Engineer: The target is a helix-turn-helix transcriptional regulator from Streptosporangiaceae.

Target sequence: MPDTTDDQPANRPTLGQWLDAVRIAENYSLRQLARASGIPMSAVNRILKDEVTAPSAANLIRLARALNLRPHDVFHHAGISDPLTRDDITSFLRTEYDLPDDAINQINAIIDQHTLRGDAP

Starting minibinder sequence: SEEAERLAEIEQALFRRFLSALANKDFESAVEYAAQMGKVRVKAAKSEEEAEAAAKLYQRFTLFLEYNLLQ

Backbone model:
Amino acid sequence: MPDTTDDQPANRPTLGQWLDAVRIAENYSLRQLARASGIPMSAVNRILKDEVTAPSAANLIRLARALNLRPHDVFHHAGISDPLTRDDITSFLRTEYDLPDDAINQINAIIDQHTLRGDAP
Amino acid sequence: SEEAERLAEIEQALFRRFLSALANKDFESAVEYAAQMGKVRVKAAKSEEEAEAAAKLYQRFTLFLEYNLLQ
Repeated sequence: MPDTTDDQPANRPTLGQWLDAVRIAENYSLRQLARASGIPMSAVNRILKDEVTAPSAANLIRLARALNLRPHDVFHHAGISDPLTRDDITSFLRTEYDLPDDAINQINAIIDQHTLRGDAP
Repeated sequence: SEEAERLAEIEQALFRRFLSALANKDFESAVEYAAQMGKVRVKAAKSEEEAEAAAKLYQRFTLFLEYNLLQ
């Protein structure tokens, strides 16, 4: 029997489809999501309909916070490469720019002081 | 080639500016210099595959910086 239910055989929804499914699961209207994210409702709607080719990182972070999603999960669905991890930054700086460890440690200290997610010193 | 060597020198100059901006806590400039470093690396690439890899690597780098330094 041919299966005619597979109009989209990919196991992964688009960014817009995924965000819309999460919005529906949270019982948010488009207006409520716009209010929670601080993004105009028309812009939210365009993102959820995949009418924005490359949504800004700021808007993706705002949507993630409003929907209780991790920002990197949203970036992943947007087709944006995951950010480098903190370990990746050390390797990147050493490999691509041949920085000594003390300079890399200074860079990491600056980042730690200003990260919004940092807890302890 | 001569162009590749020139682009490498430009990238190193941008990297020094990136480090200086970080040290001065000028995070918007630091992110912009990092993005310019990526554009230069892409332009210096020897193949489309190398250009795409560089573009992805520096996109991941600048996104890390934006997420952690610019909110």

Analyst: All structures and binding changes discussed here are computational predictions, not experimental observations.

Engineer: What does K25Q do to the binder?

Analyst: It ranks about the same, so the starting design remains our reference, the best design so far. K25 sits in a loop and only grazes target Q113, and glutamine finds no lasting partner.

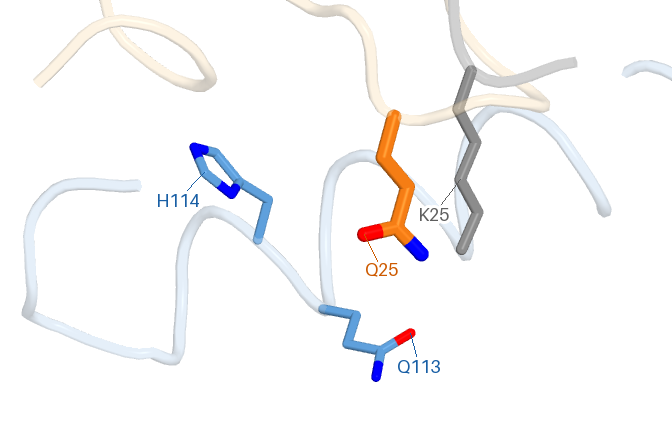
K25Q near target Q113 and H114, with the old side chain gray, the new one orange and target residues blue. In every panel, a dashed line is a polar contact in that particular model; the text counts only contacts that most of the models share.

Engineer: And Y58F, in helix 3?

Analyst: The prediction is level, and the reference stays. Phenylalanine still rests against target F92 but gives up tyrosine's packing and hydrogen bond with target Y97. The hydroxyl appears dispensable.

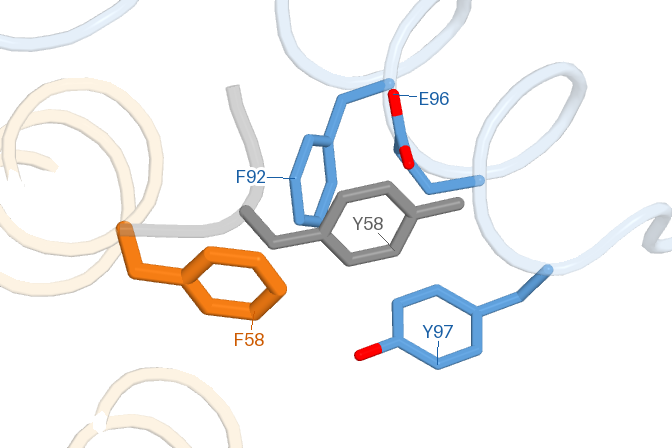
Y58F beside target F92, E96 and Y97.

Engineer: What about L19I in helix 1 together with Y58E?

Analyst: That variant comes out far behind in the prediction and is dropped. In the reference, L19 meets target I107, and Y58 meets target F92 and Y97. The variant cannot be placed reliably on the target. A charge among aromatic rings may be costly, but the two changes cannot be separated.

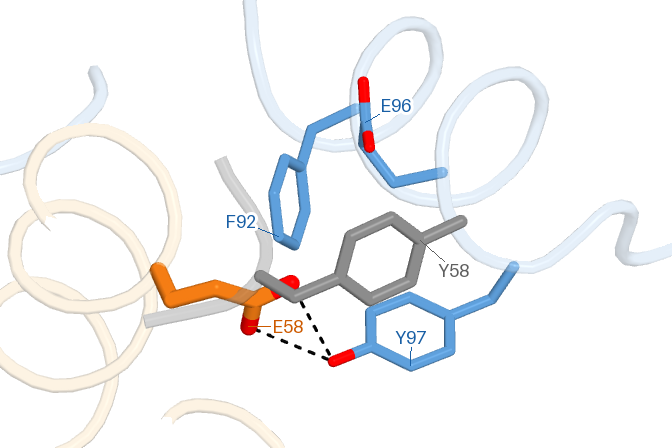
Y58E with target F92, E96 and Y97.

Engineer: How does L63F fare in helix 3?

Analyst: It ties with the reference and is not kept. The ring retains target A57 and F75, trading target I80 and P83 for I61 and P71. Binder E66 gains packing, while binder R60 loses its backbone hydrogen bond to target L84 and salt bridge to target D88. Gains and losses may cancel.

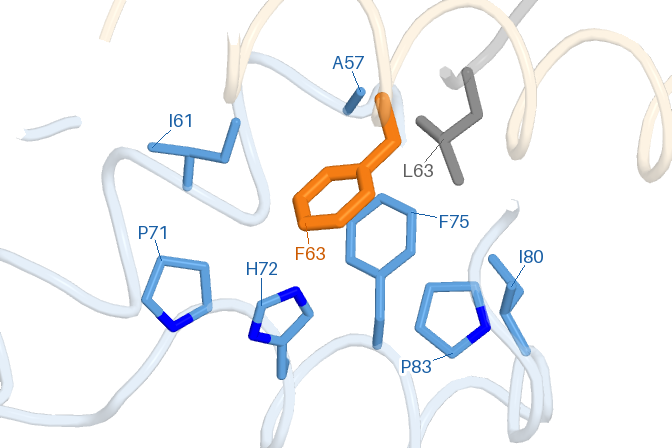
L63F among target A57, I61, P71, F75, I80 and P83.

Engineer: And E66Q, further along that helix?

Analyst: Expected affinity is essentially unchanged, so the reference holds. Both side chains merely brush target A57. Binder K25 also comes near the like-charged target R117, with no evident cost.

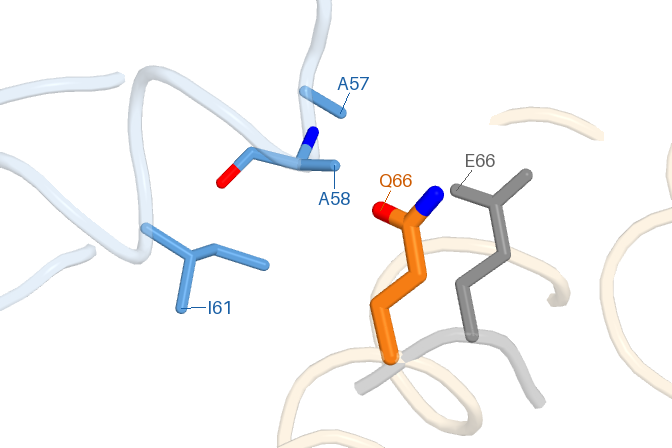
E66Q near target A57, A58 and I61.

Engineer: What happens with E11M, in helix 1?

Analyst: It is far less likely to bind, by the model, so E11 stays. Glutamate lies against target Y97 and hydrogen-bonds to it, whereas the variant has no dependable bound arrangement. Methionine lacks the carboxylate, which suggests that this polar contact matters.

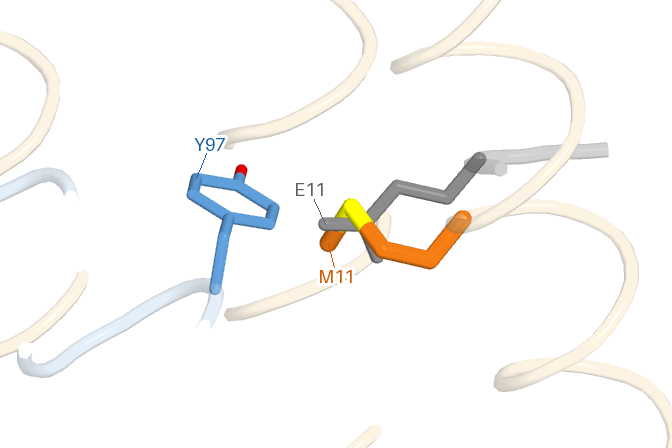
E11M beside target Y97.

Engineer: Suppose F15W in helix 1 is paired with E66Y.

Analyst: The pair ranks alongside the reference, and neither is kept. Tryptophan retains F15's contacts with target L93, Y97 and L99 and adds I107, which binder L22 loses. Tyrosine reaches target I61, P71 and F75, where glutamate only skimmed A57. New salt bridges form too, so more contacts need not mean a better rank.

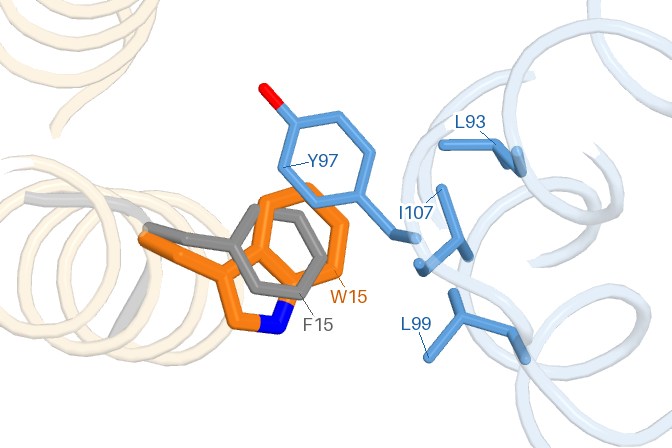
F15W with target L93, Y97, L99 and I107, the old binder overlaid on the new pose.

Engineer: What about N68F, near the end of helix 3?

Analyst: It makes no real difference to the prediction, and N68 stays. The ring keeps contact with target I111 and exchanges a hydrogen bond to target R86 for packing against T115, apparently an even trade.

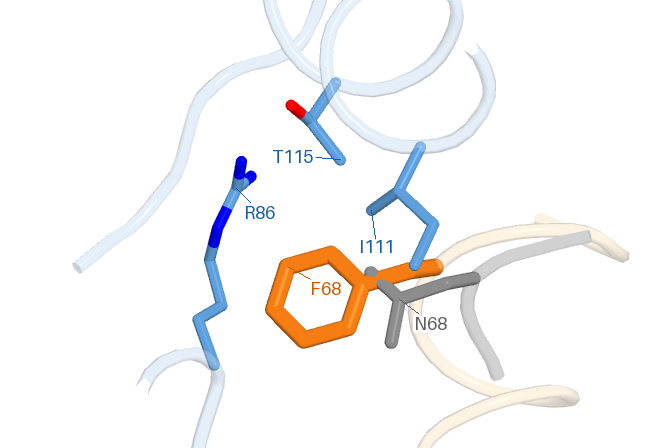
N68F near target R86, I111 and T115.

Engineer: And reversing a charge in helix 3 with R60E?

Analyst: That is expected to reduce affinity, so it is set aside. Packing against target S81, P83 and L84 survives, as does the backbone bond to L84. The hydrogen bond to target D82's backbone and the salt bridge to D88 disappear. L63F loses that bridge without penalty, so placing a negative charge near these aspartates may be the greater problem.

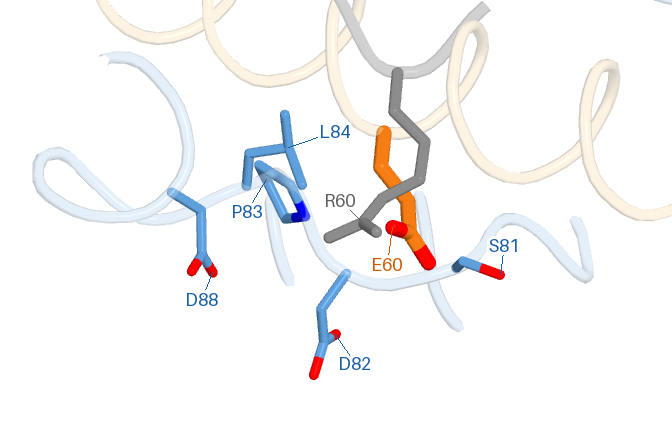
R60E beside target S81, D82, P83, L84 and D88.

Engineer: How about K39E in helix 2, combined with Y58F?

Analyst: This variant comes out ahead in the prediction and becomes the reference. K39 has no stable partner, but glutamate meets target A58 and forms a salt bridge with target R62. The binder shifts, pairing its E32 with target R65 and setting its A35 against target A57 and A58. F58 again keeps target F92 and loses Y97. Since Y58F alone is neutral, K39E probably supplies the gain by complementing the target's positive charge.

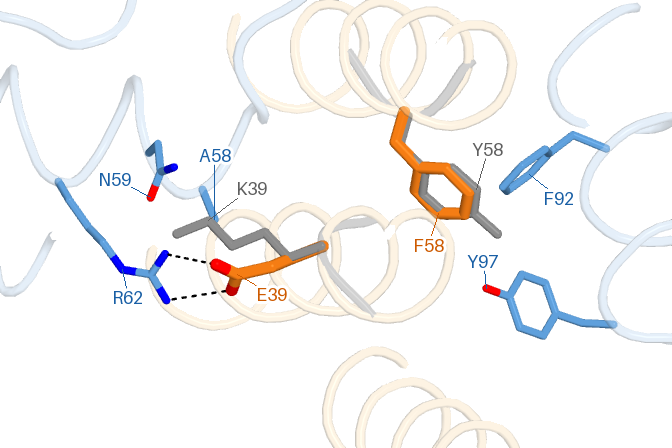
Y58F and K39E with target A58, R62, F92 and Y97, the old binder overlaid on the new pose.

Engineer: From there, what does F61Y do in helix 3?

Analyst: It ranks worse, and F61 stays. Both rings touch target L84, I89 and F92, so the contacts do not explain the drop. Possibly the hydroxyl is poorly accommodated among those nonpolar side chains.

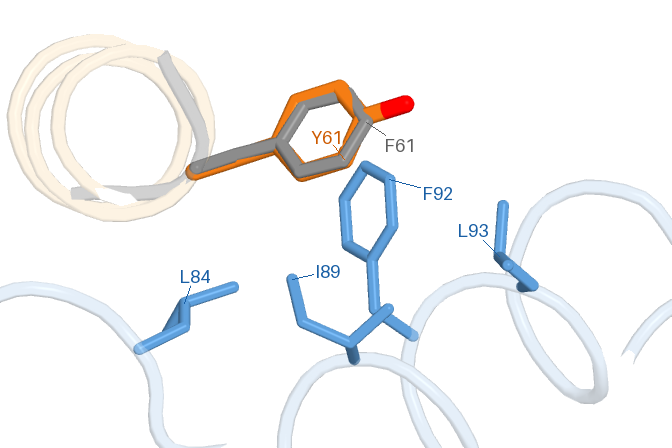
F61Y among target L84, I89, F92 and L93.

Engineer: And Y67E, in the same helix?

Analyst: By the model it is more likely to bind, making it the new reference. Tyrosine has no persistent contact at this stage, while glutamate rests against target P83. The binder moves again: its E48 pairs with target R62, and its E32 and A35 lose their recent contacts. With so much rearranged, the cause is unclear.

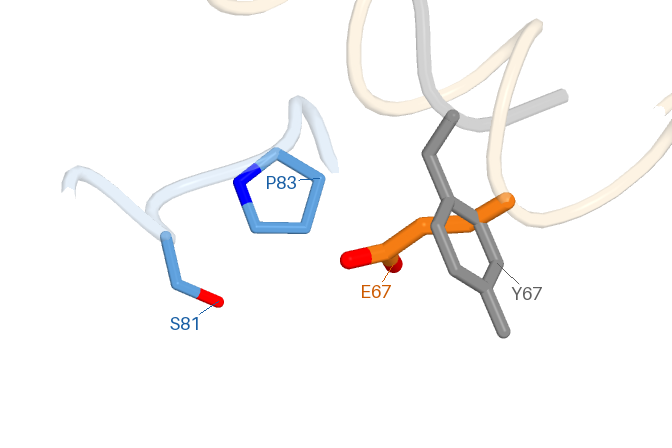
Y67E near target S81 and P83.

Engineer: What does F15M give?

Analyst: It falls behind in the prediction and is discarded. Phenylalanine spans target L93, Y97 and L99, while methionine reaches only Y97. Given that tryptophan is tolerated in the earlier pair, this patch seems to favor a broad aromatic ring.

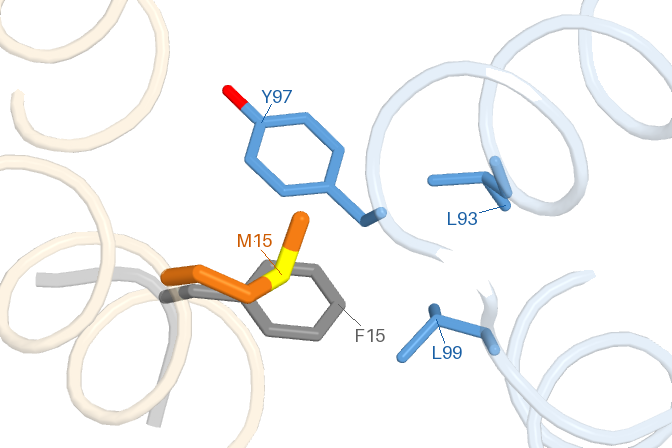
F15M beside target L93, Y97 and L99.

Engineer: What if E11M comes with F27Y, in helix 2?

Analyst: Together they rank far worse, leaving the reference in place. Methionine touches target Y97 without the hydrogen bond. Tyrosine keeps target H114 but loses I110, and the binder shifts, separating its F15 from target L93 and its L22 from target I107. E11M is damaging alone and could account for this, so F27Y's share is unknown.

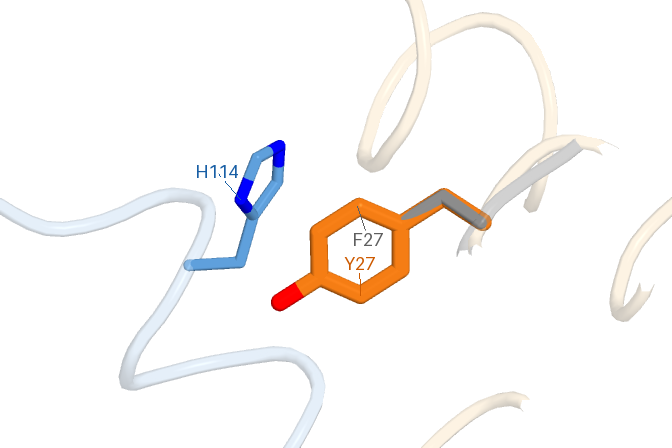
F27Y by target H114, the old binder overlaid on the new pose.

Engineer: How does F61I compare?

Analyst: It is expected to reduce affinity sharply, and is not kept. Isoleucine still meets target L84, I89 and F92, though contacts elsewhere go, including binder R60's salt bridge to target D88. Taken with F61Y, this suggests a site suited to phenylalanine's particular shape and nonpolar character.

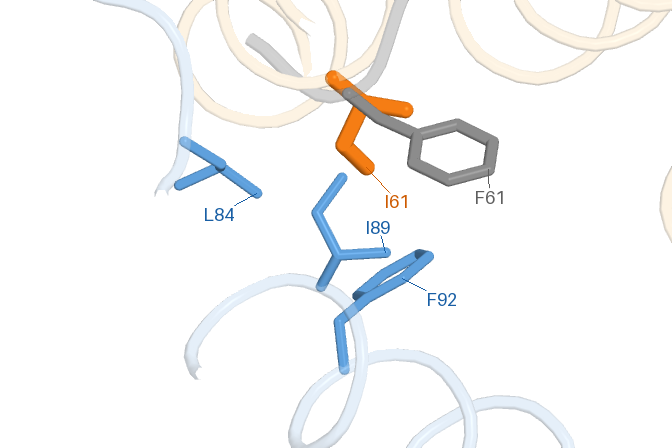
F61I among target L84, I89 and F92.

Engineer: And N68T?

Analyst: The ranking hardly moves, so the reference stands. Here asparagine touches target I111, and its backbone hydrogen-bonds to target T115. Threonine only skims those two and target H114, so the original contacts seem to contribute little.

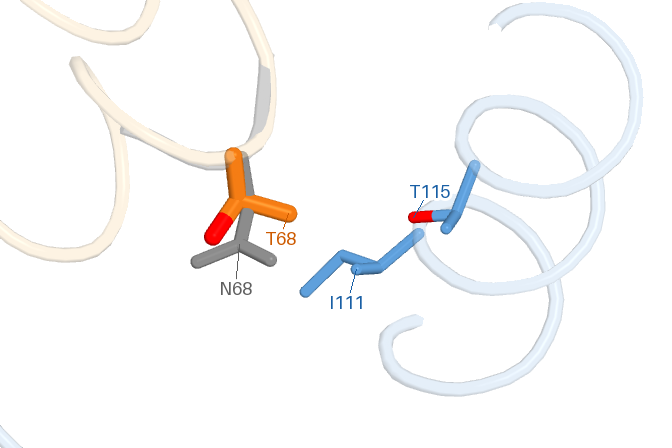
N68T near target I111 and T115.

Engineer: What about E66M?

Analyst: It is expected to enhance affinity and joins the reference. Glutamate's packing and hydrogen bond with target H76 give way to methionine lying against target P71 and F75. The binder shifts, restoring its E32 bridge to target R65 and its A35 packing, while its E48 loses target R62. A flexible nonpolar chain may suit this patch. Tyrosine reaches it too without a gain when paired with F15W, so shape or the surrounding changes probably matter.

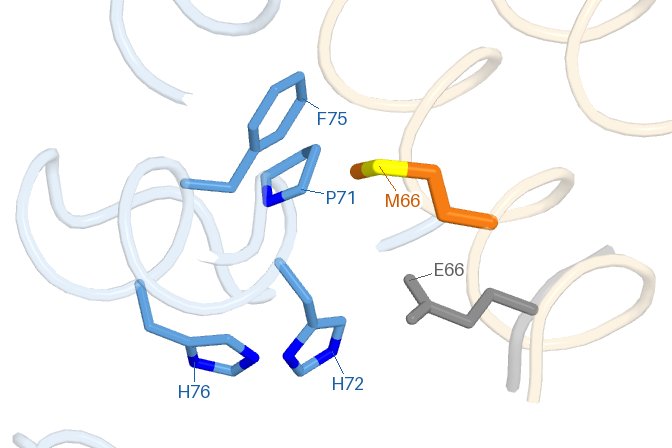
E66M with target P71, H72, F75 and H76.

Engineer: How do K25L in the loop and L57I in helix 3 do together?

Analyst: They come out even in the prediction, and neither is adopted. Leucine settles against target H114, where lysine only grazes Q113. Binder position 57 touches target F92 with either side chain.

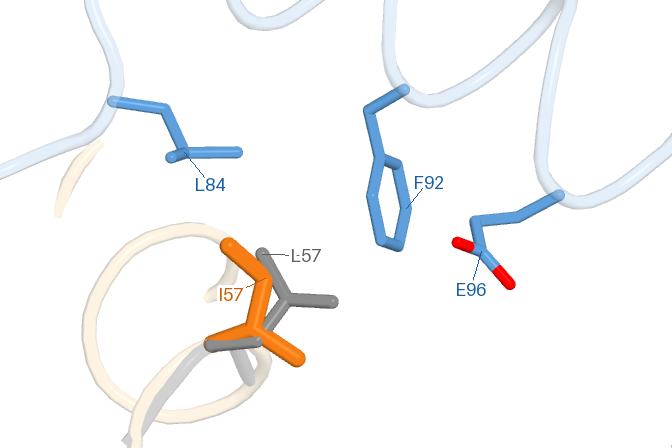
L57I near target L84, F92 and E96.

Engineer: And N68H?

Analyst: It is about as likely to bind, by the model, so N68 remains. Histidine keeps target I111 and adds T115 with no apparent benefit, much as phenylalanine does.

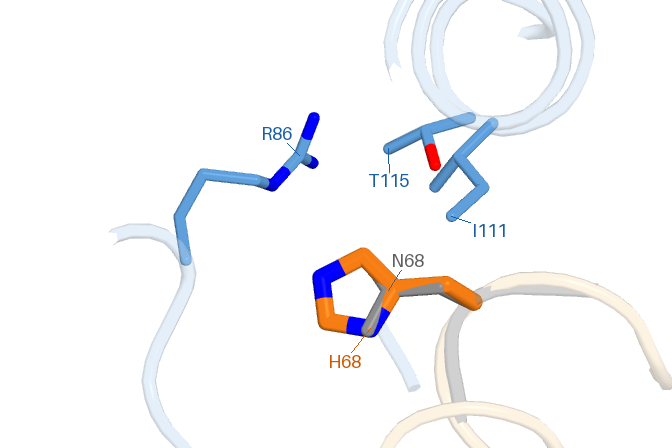
N68H beside target R86, I111 and T115.

Engineer: Which design is best overall?

Analyst: The one carrying K39E, Y58F, E66M and Y67E. It ranks far better than the start, and its interface is predicted with confidence.

Its sequence is SEEAERLAEIEQALFRRFLSALANKDFESAVEYAAQMGEVRVKAAKSEEEAEAAAKLFQRFTLFLMENLLQ

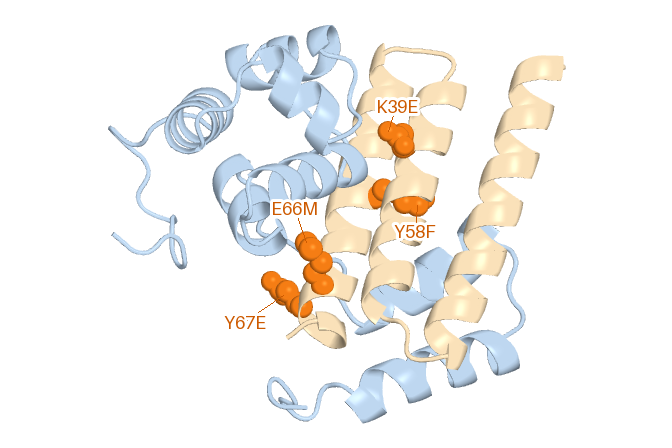
The whole final complex, with the target pale blue, the binder pale orange and side chains that differ from the start as orange spheres.

Engineer: What does this target want from a binder?

Analyst: The predictions favor a nonpolar core, with phenylalanine at binder position 61 against target L84, I89 and F92, and an aromatic ring at binder 15 across target L93, Y97 and L99. Binder 58 accepts phenylalanine or tyrosine. Binder L19, L22, F27, F64 and L69 cover the target helix from I107 to H114, though no variant isolates their roles.

Around that core, they favor binder E11 hydrogen-bonding to target Y97, binder R60 near target D82 and D88, and binder E39 facing target R62. Methionine suits binder 66, against target P71 and F75. Glutamate is preferred to tyrosine at binder 67, where it ends up hydrogen-bonded to target H72. Binder positions 25, 57, 63 and 68 tolerate the changes tried.

The predictions argue against methionine at binder 11 or 15, glutamate at 60, tyrosine or isoleucine at 61, and the combination of L19I with Y58E.